Minibinder design against a clostridial zinc ribbon protein

The target was a zinc ribbon domain-containing protein from Clostridia.

Target sequence: MSVLSDNYKKIISEMEEKITNPEELDFVKQKISELSMLFMETIDNLNNATEKKIKEIEERQKQIELKVSKVEDSVNDIESDIYTEEEGYDFEIVCPYCNYEFQAEINGKNEIVCPECNNMIELDWNEEEEDCCSGGCLGCHGCGSEEDEDNNNNEDDM

Starting binder: SPPSSTEKIIIEFLIKLFDSWEQMLEEMLEEAKKEGNDLKVIPYTKAISYIKSQKEELKKMLN

Co-folded model of the target and the binder:
Amino acid sequence: MSVLSDNYKKIISEMEEKITNPEELDFVKQKISELSMLFMETIDNLNNATEKKIKEIEERQKQIELKVSKVEDSVNDIESDIYTEEEGYDFEIVCPYCNYEFQAEINGKNEIVCPECNNMIELDWNEEEEDCCSGGCLGCHGCGSEEDEDNNNNEDDM
Amino acid sequence: SPPSSTEKIIIEFLIKLFDSWEQMLEEMLEEAKKEGNDLKVIPYTKAISYIKSQKEELKKMLN
């Protein structure tokens, strides 16, 4: 960092050799000193703004890493459920045609046949419901205070 | 309008001062690159580009 100071001194010495009028020399030296101070202030402002930006980016990256870890945990849970669950779930089903109650294994199927009346029963079930994280990540804030997303979806999907 | 003799001397010294400032910024940029600190590379590159642009304006004033 002494290169800047040495170059400055060299420039000042050259100026003192070329400007012989002492009033002009003093005026020019004063203005160059003012510009040098403005430059150093600009460098300081640039460094401060850069440090502030770095701190903001580091905080955002920390939050992203926490979210990635939570997603990774969710993926692991889903994979464990898939490999543990070889069949479907046993559901208690009431036939809408004959009111017969029976249990059936449903593994992604939309339809079953009632064993009593042989009518086809269409099933409406949804496995796309997301469970938001409520733990498992240290420092996961904002997850529990985010909006409850049970908003209306009573819109027609035509 | 062309500059006076005194204004030419001042402009030439300003160009030399900007050369010195550019050299300092280039050293800071190289250090940031060696550290892998890309967040410093961007603002230092912009500052160098600005200094180069101002030097070109000063050089035009000499003509």
């Amino acid at each position: 960092m002494s290169v800047l100071s040495d170059n400055y001194k060299k420039i000042i010495s050259e100026m003192e050799e070329k400007i012989t009028n002492p009033e002009e020399l003093d005026f020019v030296k004063q203005k160059i000193s003012e510009l040098s101070m403005l430059f150093m202030e600009t460098i300081d402002n640039l460094n401060n703004a850069t440090e502030k930006k770095i701190k903001e980016i580091e905080e955002r990256q920390k939050q992203i890493e926490l979210k990635v870890s939570k997603v990774e945990d969710s993926v692991n849970d889903i994979e464990s459920d898939i490999y543990t669950e070889e069949e479907g779930y046993d559901f208690e089903i009431v036939c809408p045609y004959c009111n017969y109650e029976f249990q059936a294994e449903i593994n992604g199927k939309n339809e079953i046949v009632c064993p009593e009346c042989n009518n086809m029963i269409e099933l409406d079930w949804n496995e796309e419901e997301e469970d938001c994280c409520s733990g498992g990540c240290l420092g996961c804030h904002g997850c529990g205070s985010e909006e409850d997303e049970d908003n209306n979806n009573n819109e027609d999907d035509m | 309008s062309p500059p006076s003799s005194t204004e030419k001397i001042i402009i030439e010294f300003l160009i030399k001062l900007f050369d010195s400032w550019e050299q300092m910024l280039e050293e800071m940029l190289e250090e940031a690159k060696k550290e892998g600190n890309d967040l410093k590379v961007i603002p230092y590159t912009k500052a160098i580009s600005y200094i180069k642009s101002q030097k070109e304006e000063l050089k035009k004033m000499l003509n």

All structures and outcomes here were computed, not measured, with each effect judged by comparing the scores of predicted interfaces.

Step 1 combined K16E, L17F and S20Q in the binder's first helix and was inferior by the score to the starting design, which served as the reference. Together they reversed a charge and enlarged two side chains. Neither design had a reliable modelled position on the target, so contacts could not explain the difference, and the replacements were dropped.

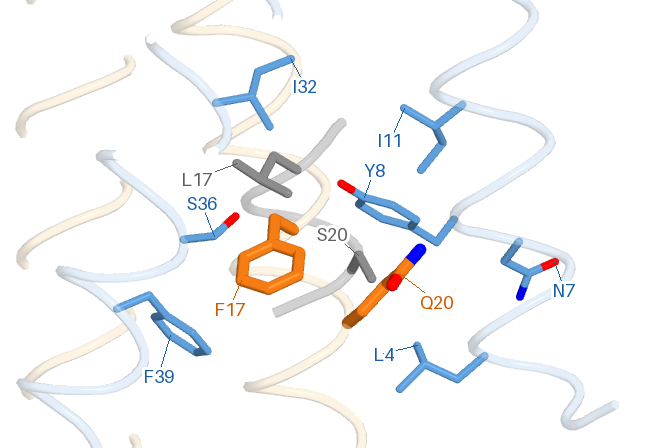
L17F and S20Q with target residues including Leu4, Asn7, Ile11 and Ile32, showing old side chains in gray, new ones in orange and the target's in blue. Throughout, dashed lines are the polar contacts of just the one model drawn; only those that persist from model to model count as bonds in the text.

Step 2 tried P43I in the second helix, and predicted binding was essentially unchanged. Isoleucine restores the backbone NH that proline lacks, but the binder's placement remained uncertain, and Pro43 stayed.

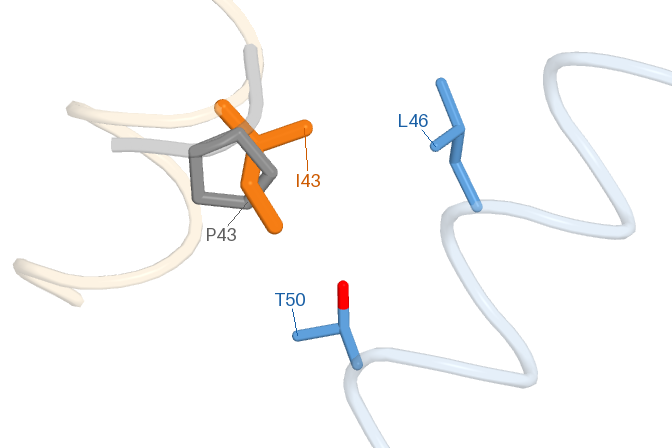
P43I with target Leu46 and Thr50.

In step 3, Q23M in the first helix scored about level with the reference. Trading a polar amide for a flexible nonpolar chain gave no dependable docking arrangement, and Gln23 was retained.

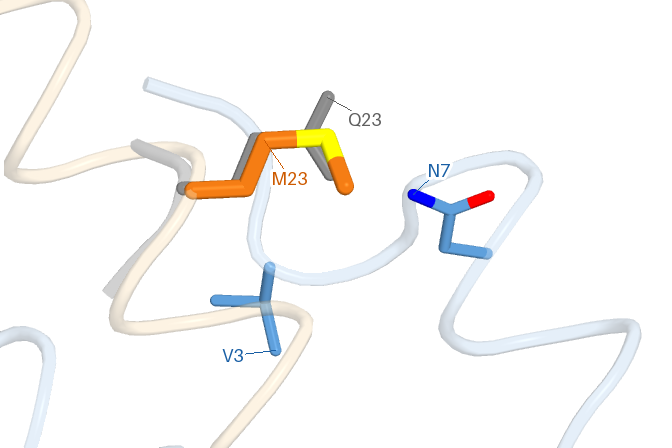
Q23M with target Val3 and Asn7.

Y44L, in step 4, made little difference to the score. It removed a ring and a hydroxyl from the second helix, but with both complexes poorly defined, this said little about the tyrosine's value. Tyr44 remained.

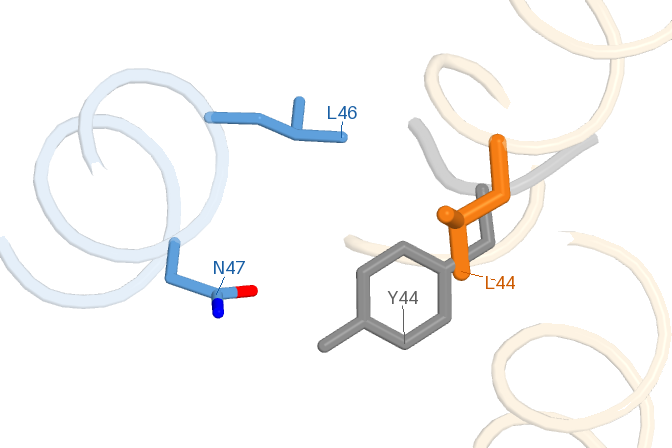
Y44L with target Leu46 and Asn47.

Step 5 introduced K16F alone, and the binder was predicted to bind more weakly. A positive charge on the first helix gave way to an aromatic ring, though neither model offered trustworthy contacts to account for the decline. Lys16 was kept.

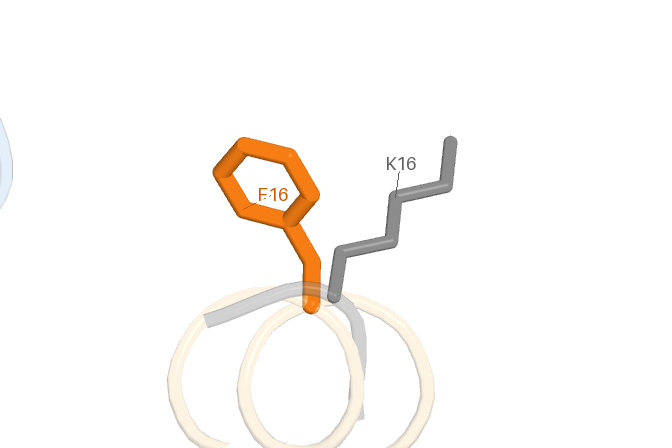
K16F, with the old binder laid onto the new pose and no target residue near enough to draw.

Step 6 brought together I10V and Q23K in the first helix and A47H in the second, with no appreciable change in predicted binding. The binder still had no settled placement, and the starting design remained the reference.

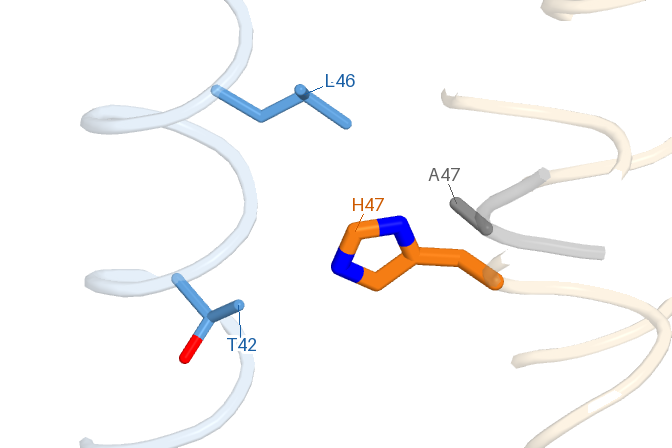
A47H with target Thr42 and Leu46.

With K40F in step 7, predicted binding was stronger. The lysine version had never docked convincingly, whereas Phe40, on the second helix, lay against target Asn47, Thr50, Glu51 and Ile54. A ring can cover both an isoleucine and the carbon portions of polar side chains without burying a charge, which probably gave the binder an anchor on this target helix. The design became the reference.

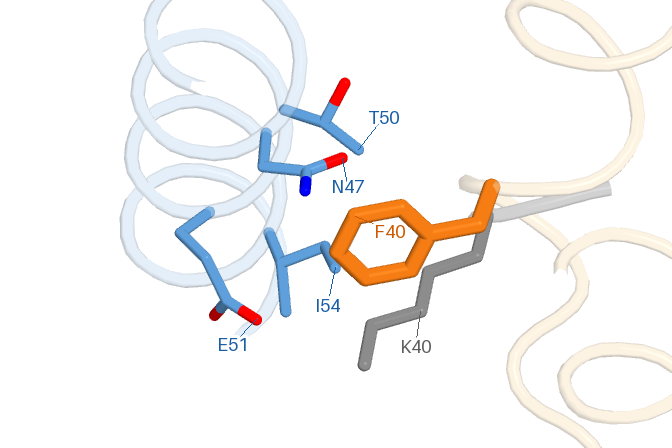
K40F with target Asn47, Thr50, Glu51 and Ile54.

Step 8 made the replacement F13M and was superior by the score. In the first helix, Phe13 had touched target Ile11, Glu14, Met15 and Lys18, and Met13 kept all of these except Lys18. A flexible methionine is a reasonable partner for such a partly nonpolar surface, but the contacts did not themselves explain the gain. Met13 was carried forward.

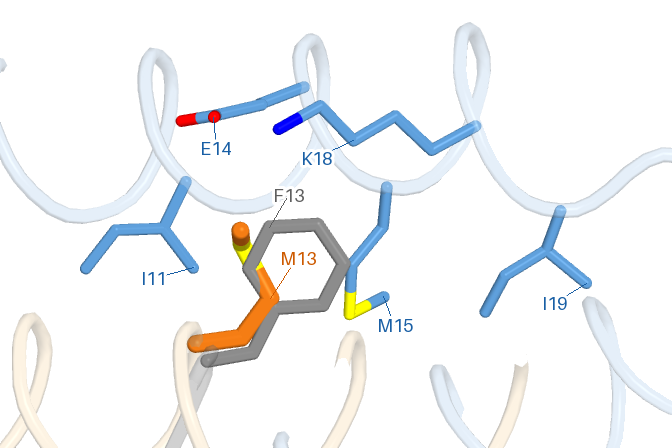
F13M with target Ile11, Glu14, Met15, Lys18 and Ile19.

Step 9 combined L25R, F40W and P43I, and predicted binding was far weaker. In the reference, binder Leu25 rested on target Phe39, Phe40 covered the stretch from target Asn47 to Ile54, and Pro43 met target Leu46. After the replacements, the model could no longer place the binder with confidence. A charge at a nonpolar contact or an oversized ring at the anchor could have been responsible, but the effects could not be separated. None was kept.

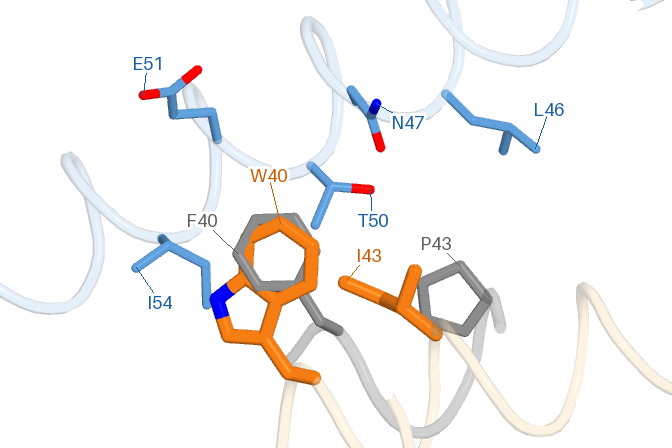
F40W and P43I with target Leu46, Asn47, Thr50, Glu51 and Ile54.

In step 10, P43N was predicted to bind more tightly. Pro43 had only leaned on target Leu46, while Asn43 preserved that contact and formed a hydrogen bond to target Thr50. Binder Leu39 also came against target Thr50 and Lys53. Pairing an amide with the threonine, and perhaps relieving the second helix of a proline, may have seated that helix better. This became the reference.

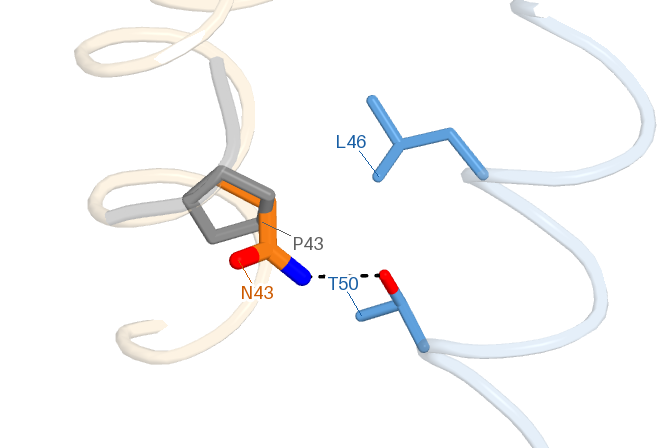
P43N with target Leu46 and Thr50.

Q54A in step 11 left the score roughly where it was. Neither glutamine nor alanine at this position in the second helix made lasting contact with the target, which fits the lack of effect. Gln54 stayed.

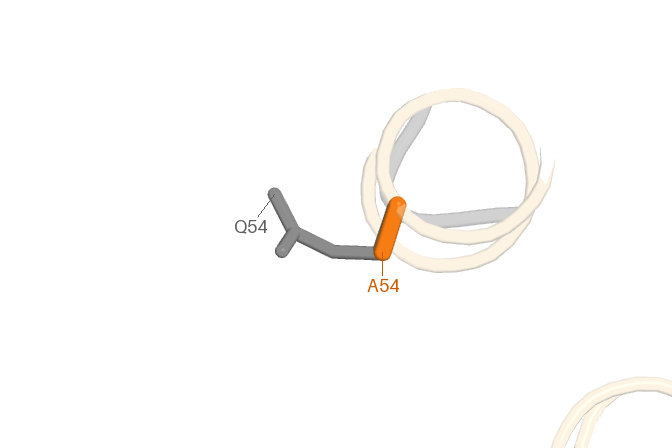
Q54A, with no target residue near enough to draw.

Step 12 applied P3L, M24F and D38I together, and the result was superior by the score. Binder position 3, in a loop, and position 38, in the second helix, had no persistent target contacts before or after. In the first helix, Met24 had reached target Met1, Leu4 and Phe39, whereas Phe24 met only Leu4 and Phe39. Binder Gln23 gained a contact with target Val3, and binder Leu39 lost its contact with target Thr50. A ring beside a leucine and another phenylalanine is a plausible fit, but Phe24 was not tested alone, and the other replacements could have acted indirectly. All three entered the reference.

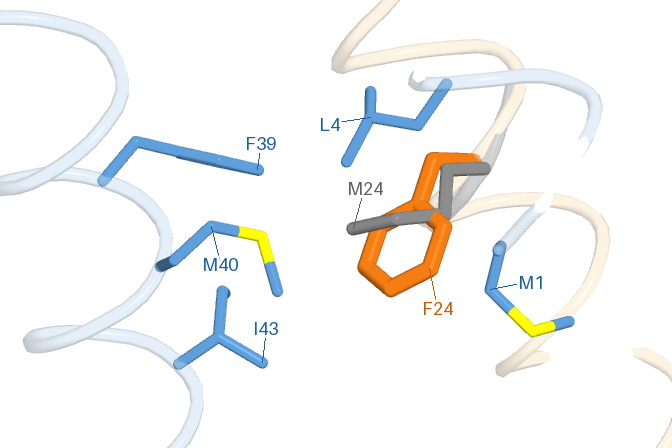
M24F with target Met1, Leu4, Phe39, Met40 and Ile43.

Step 13, comprising S20T, L39F and Y44R, gave weaker predicted binding. Thr20 kept the serine's hydrogen bond to target Asn7 and added a contact with target Leu4. Binder Leu39 had lain on target Lys53 and Ile54, and the phenylalanine shifted to Ile54 and Ile57. Tyr44 had covered target Leu46 and hydrogen-bonded to target Asn47, but Arg44 only grazed Asn47.

The first helix also rearranged its contacts. Among other changes, binder Glu12 formed a salt bridge with target Lys18, and binder Met13 took over from Leu14 and Leu17 at target Ile32. Losing the tyrosine's interactions may have outweighed the gains, although no replacement was isolated. The reference stood.

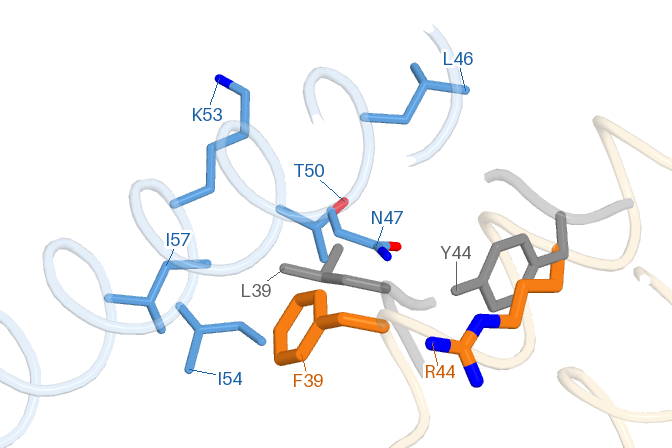
L39F and Y44R with target Leu46, Asn47, Thr50, Lys53, Ile54 and Ile57.

The step 14 design, carrying L14M, L25W and E27M in the first helix, was far inferior by the score. Leu14 had sat on target Ile32, while Met14 met target Leu35 instead. Trp25 kept the leucine's contact with target Phe39 and extended to target Ile43 and Leu46. Glu27 had brushed target Val3, and Met27 made no consistent contact. Binder Phe24 and Met28 gained target Ile43, but binder Leu17 lost target Ile32 and Gln23 lost target Val3. The bulky tryptophan might have displaced the helix, though the other replacements could also have contributed. The added nonpolar contacts did not compensate, and the set was discarded.

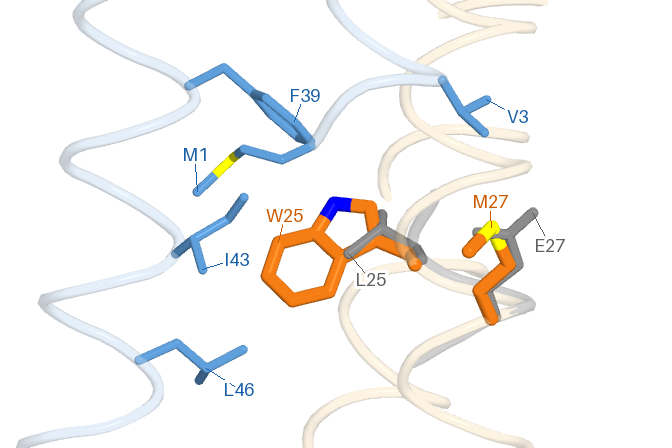
L25W and E27M with target Met1, Val3, Phe39, Ile43 and Leu46.

Step 15 tested M13F, a return to the original residue, and predicted binding was about the same. Phe13 kept target Glu14 and Met15 and exchanged Ile11 for Lys18. Binder Gln23 gained a hydrogen bond to target Asn7 and Glu27 settled on target Val3, while binder Ile9 lost target Lys18 and Leu14 lost target Ile32. These changes may have offset one another. Methionine's advantage in step 8 thus seemed to depend on the rest of the sequence, but Met13 stayed in the reference.

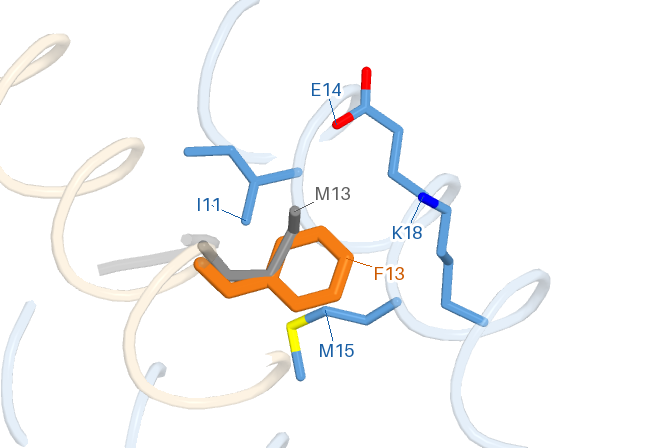
M13F with target Ile11, Glu14, Met15 and Lys18.

In step 16, I9W, W21M and F40S yielded a design predicted to bind much more weakly. Binder Ile9 had contacted target Lys18 and Ile19, Trp21 had lain on target Leu35 and Phe39, and Phe40 had held its patch around target Thr50 and Ile54. The new design had no well-defined placement. Removing an interface ring from each helix was a likely cause, though crowding by Trp9 could not be excluded. The replacements were not adopted.

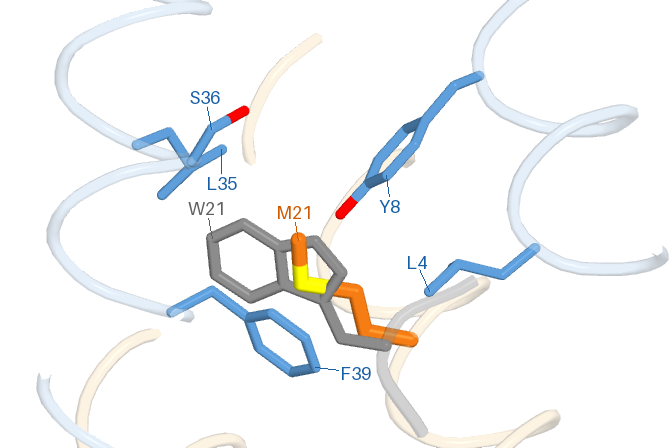
W21M with target Leu4, Tyr8, Leu35, Ser36 and Phe39.

Step 17 made F40A alone and was inferior by the score. Where the ring had spanned target Asn47, Thr50, Glu51 and Ile54, alanine only skimmed Thr50. Binder Leu39 also lost target Ile54 and Gln23 lost target Val3, although Phe24 gained target Ile43. A methyl group was apparently too small to cover the patch, supporting the anchoring role inferred in step 7. Phe40 was retained.

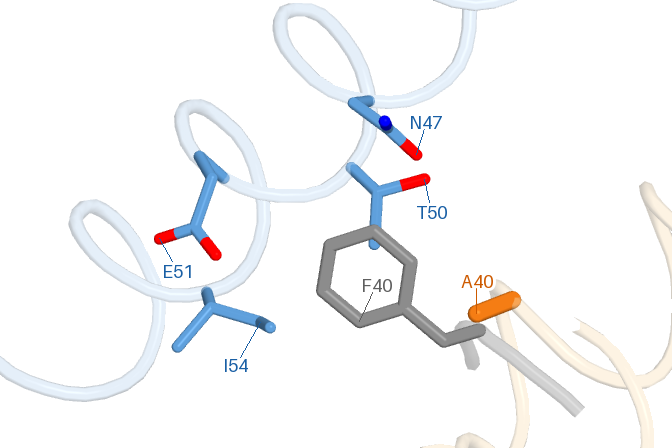
F40A with target Asn47, Thr50, Glu51 and Ile54.

The best design overall was the reference from step 12, carrying P3L, F13M, M24F, D38I, K40F and P43N. It was far superior to the start by the score, and its interface was predicted with confidence.

Final binder: SPLSSTEKIIIEMLIKLFDSWEQFLEEMLEEAKKEGNILFVINYTKAISYIKSQKEELKKMLN

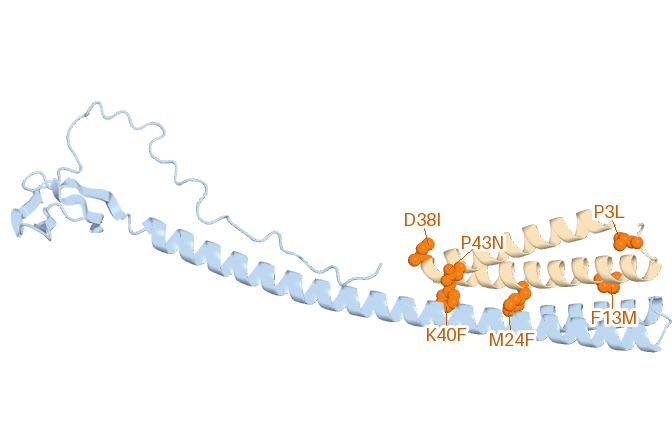
The whole final complex, with the target pale blue, the binder pale orange and side chains that differ from the start as orange spheres.

For this largely helical target surface, the predictions favored broad nonpolar packing with a few matched polar groups. On the binder's second helix, the best-supported choices were phenylalanine at position 40, over target Asn47, Thr50, Glu51 and Ile54, and asparagine at 43, hydrogen-bonded to target Thr50. Beside them, Leu39 covered target Lys53 and Ile54, and Tyr44 offered a ring to target Leu46 and a hydrogen bond to target Asn47.

On the first helix, the favored design placed Trp21, Phe24 and Leu25 around target Phe39, Leu14 and Leu17 on target Ile32, Ile10 on target Val28, and Ile9 by target Lys18 and Ile19. Position 13 accepted methionine or phenylalanine against target Glu14 and Met15. Binder Lys16 formed a salt bridge with target Glu14, and Ser20 hydrogen-bonded to target Asn7. Most of these preferences rested on modelled contacts or combined replacements, so they were less certain.

The predictions argued against lysine or alanine at binder position 40 and, from poorly defined complexes only, against giving up Lys16. They also disfavored combinations that put arginine or tryptophan at 25, put arginine at 44, or removed the rings at 21 and 40 together. Side chains that fitted their patch while preserving neighboring contacts were favored over added bulk alone.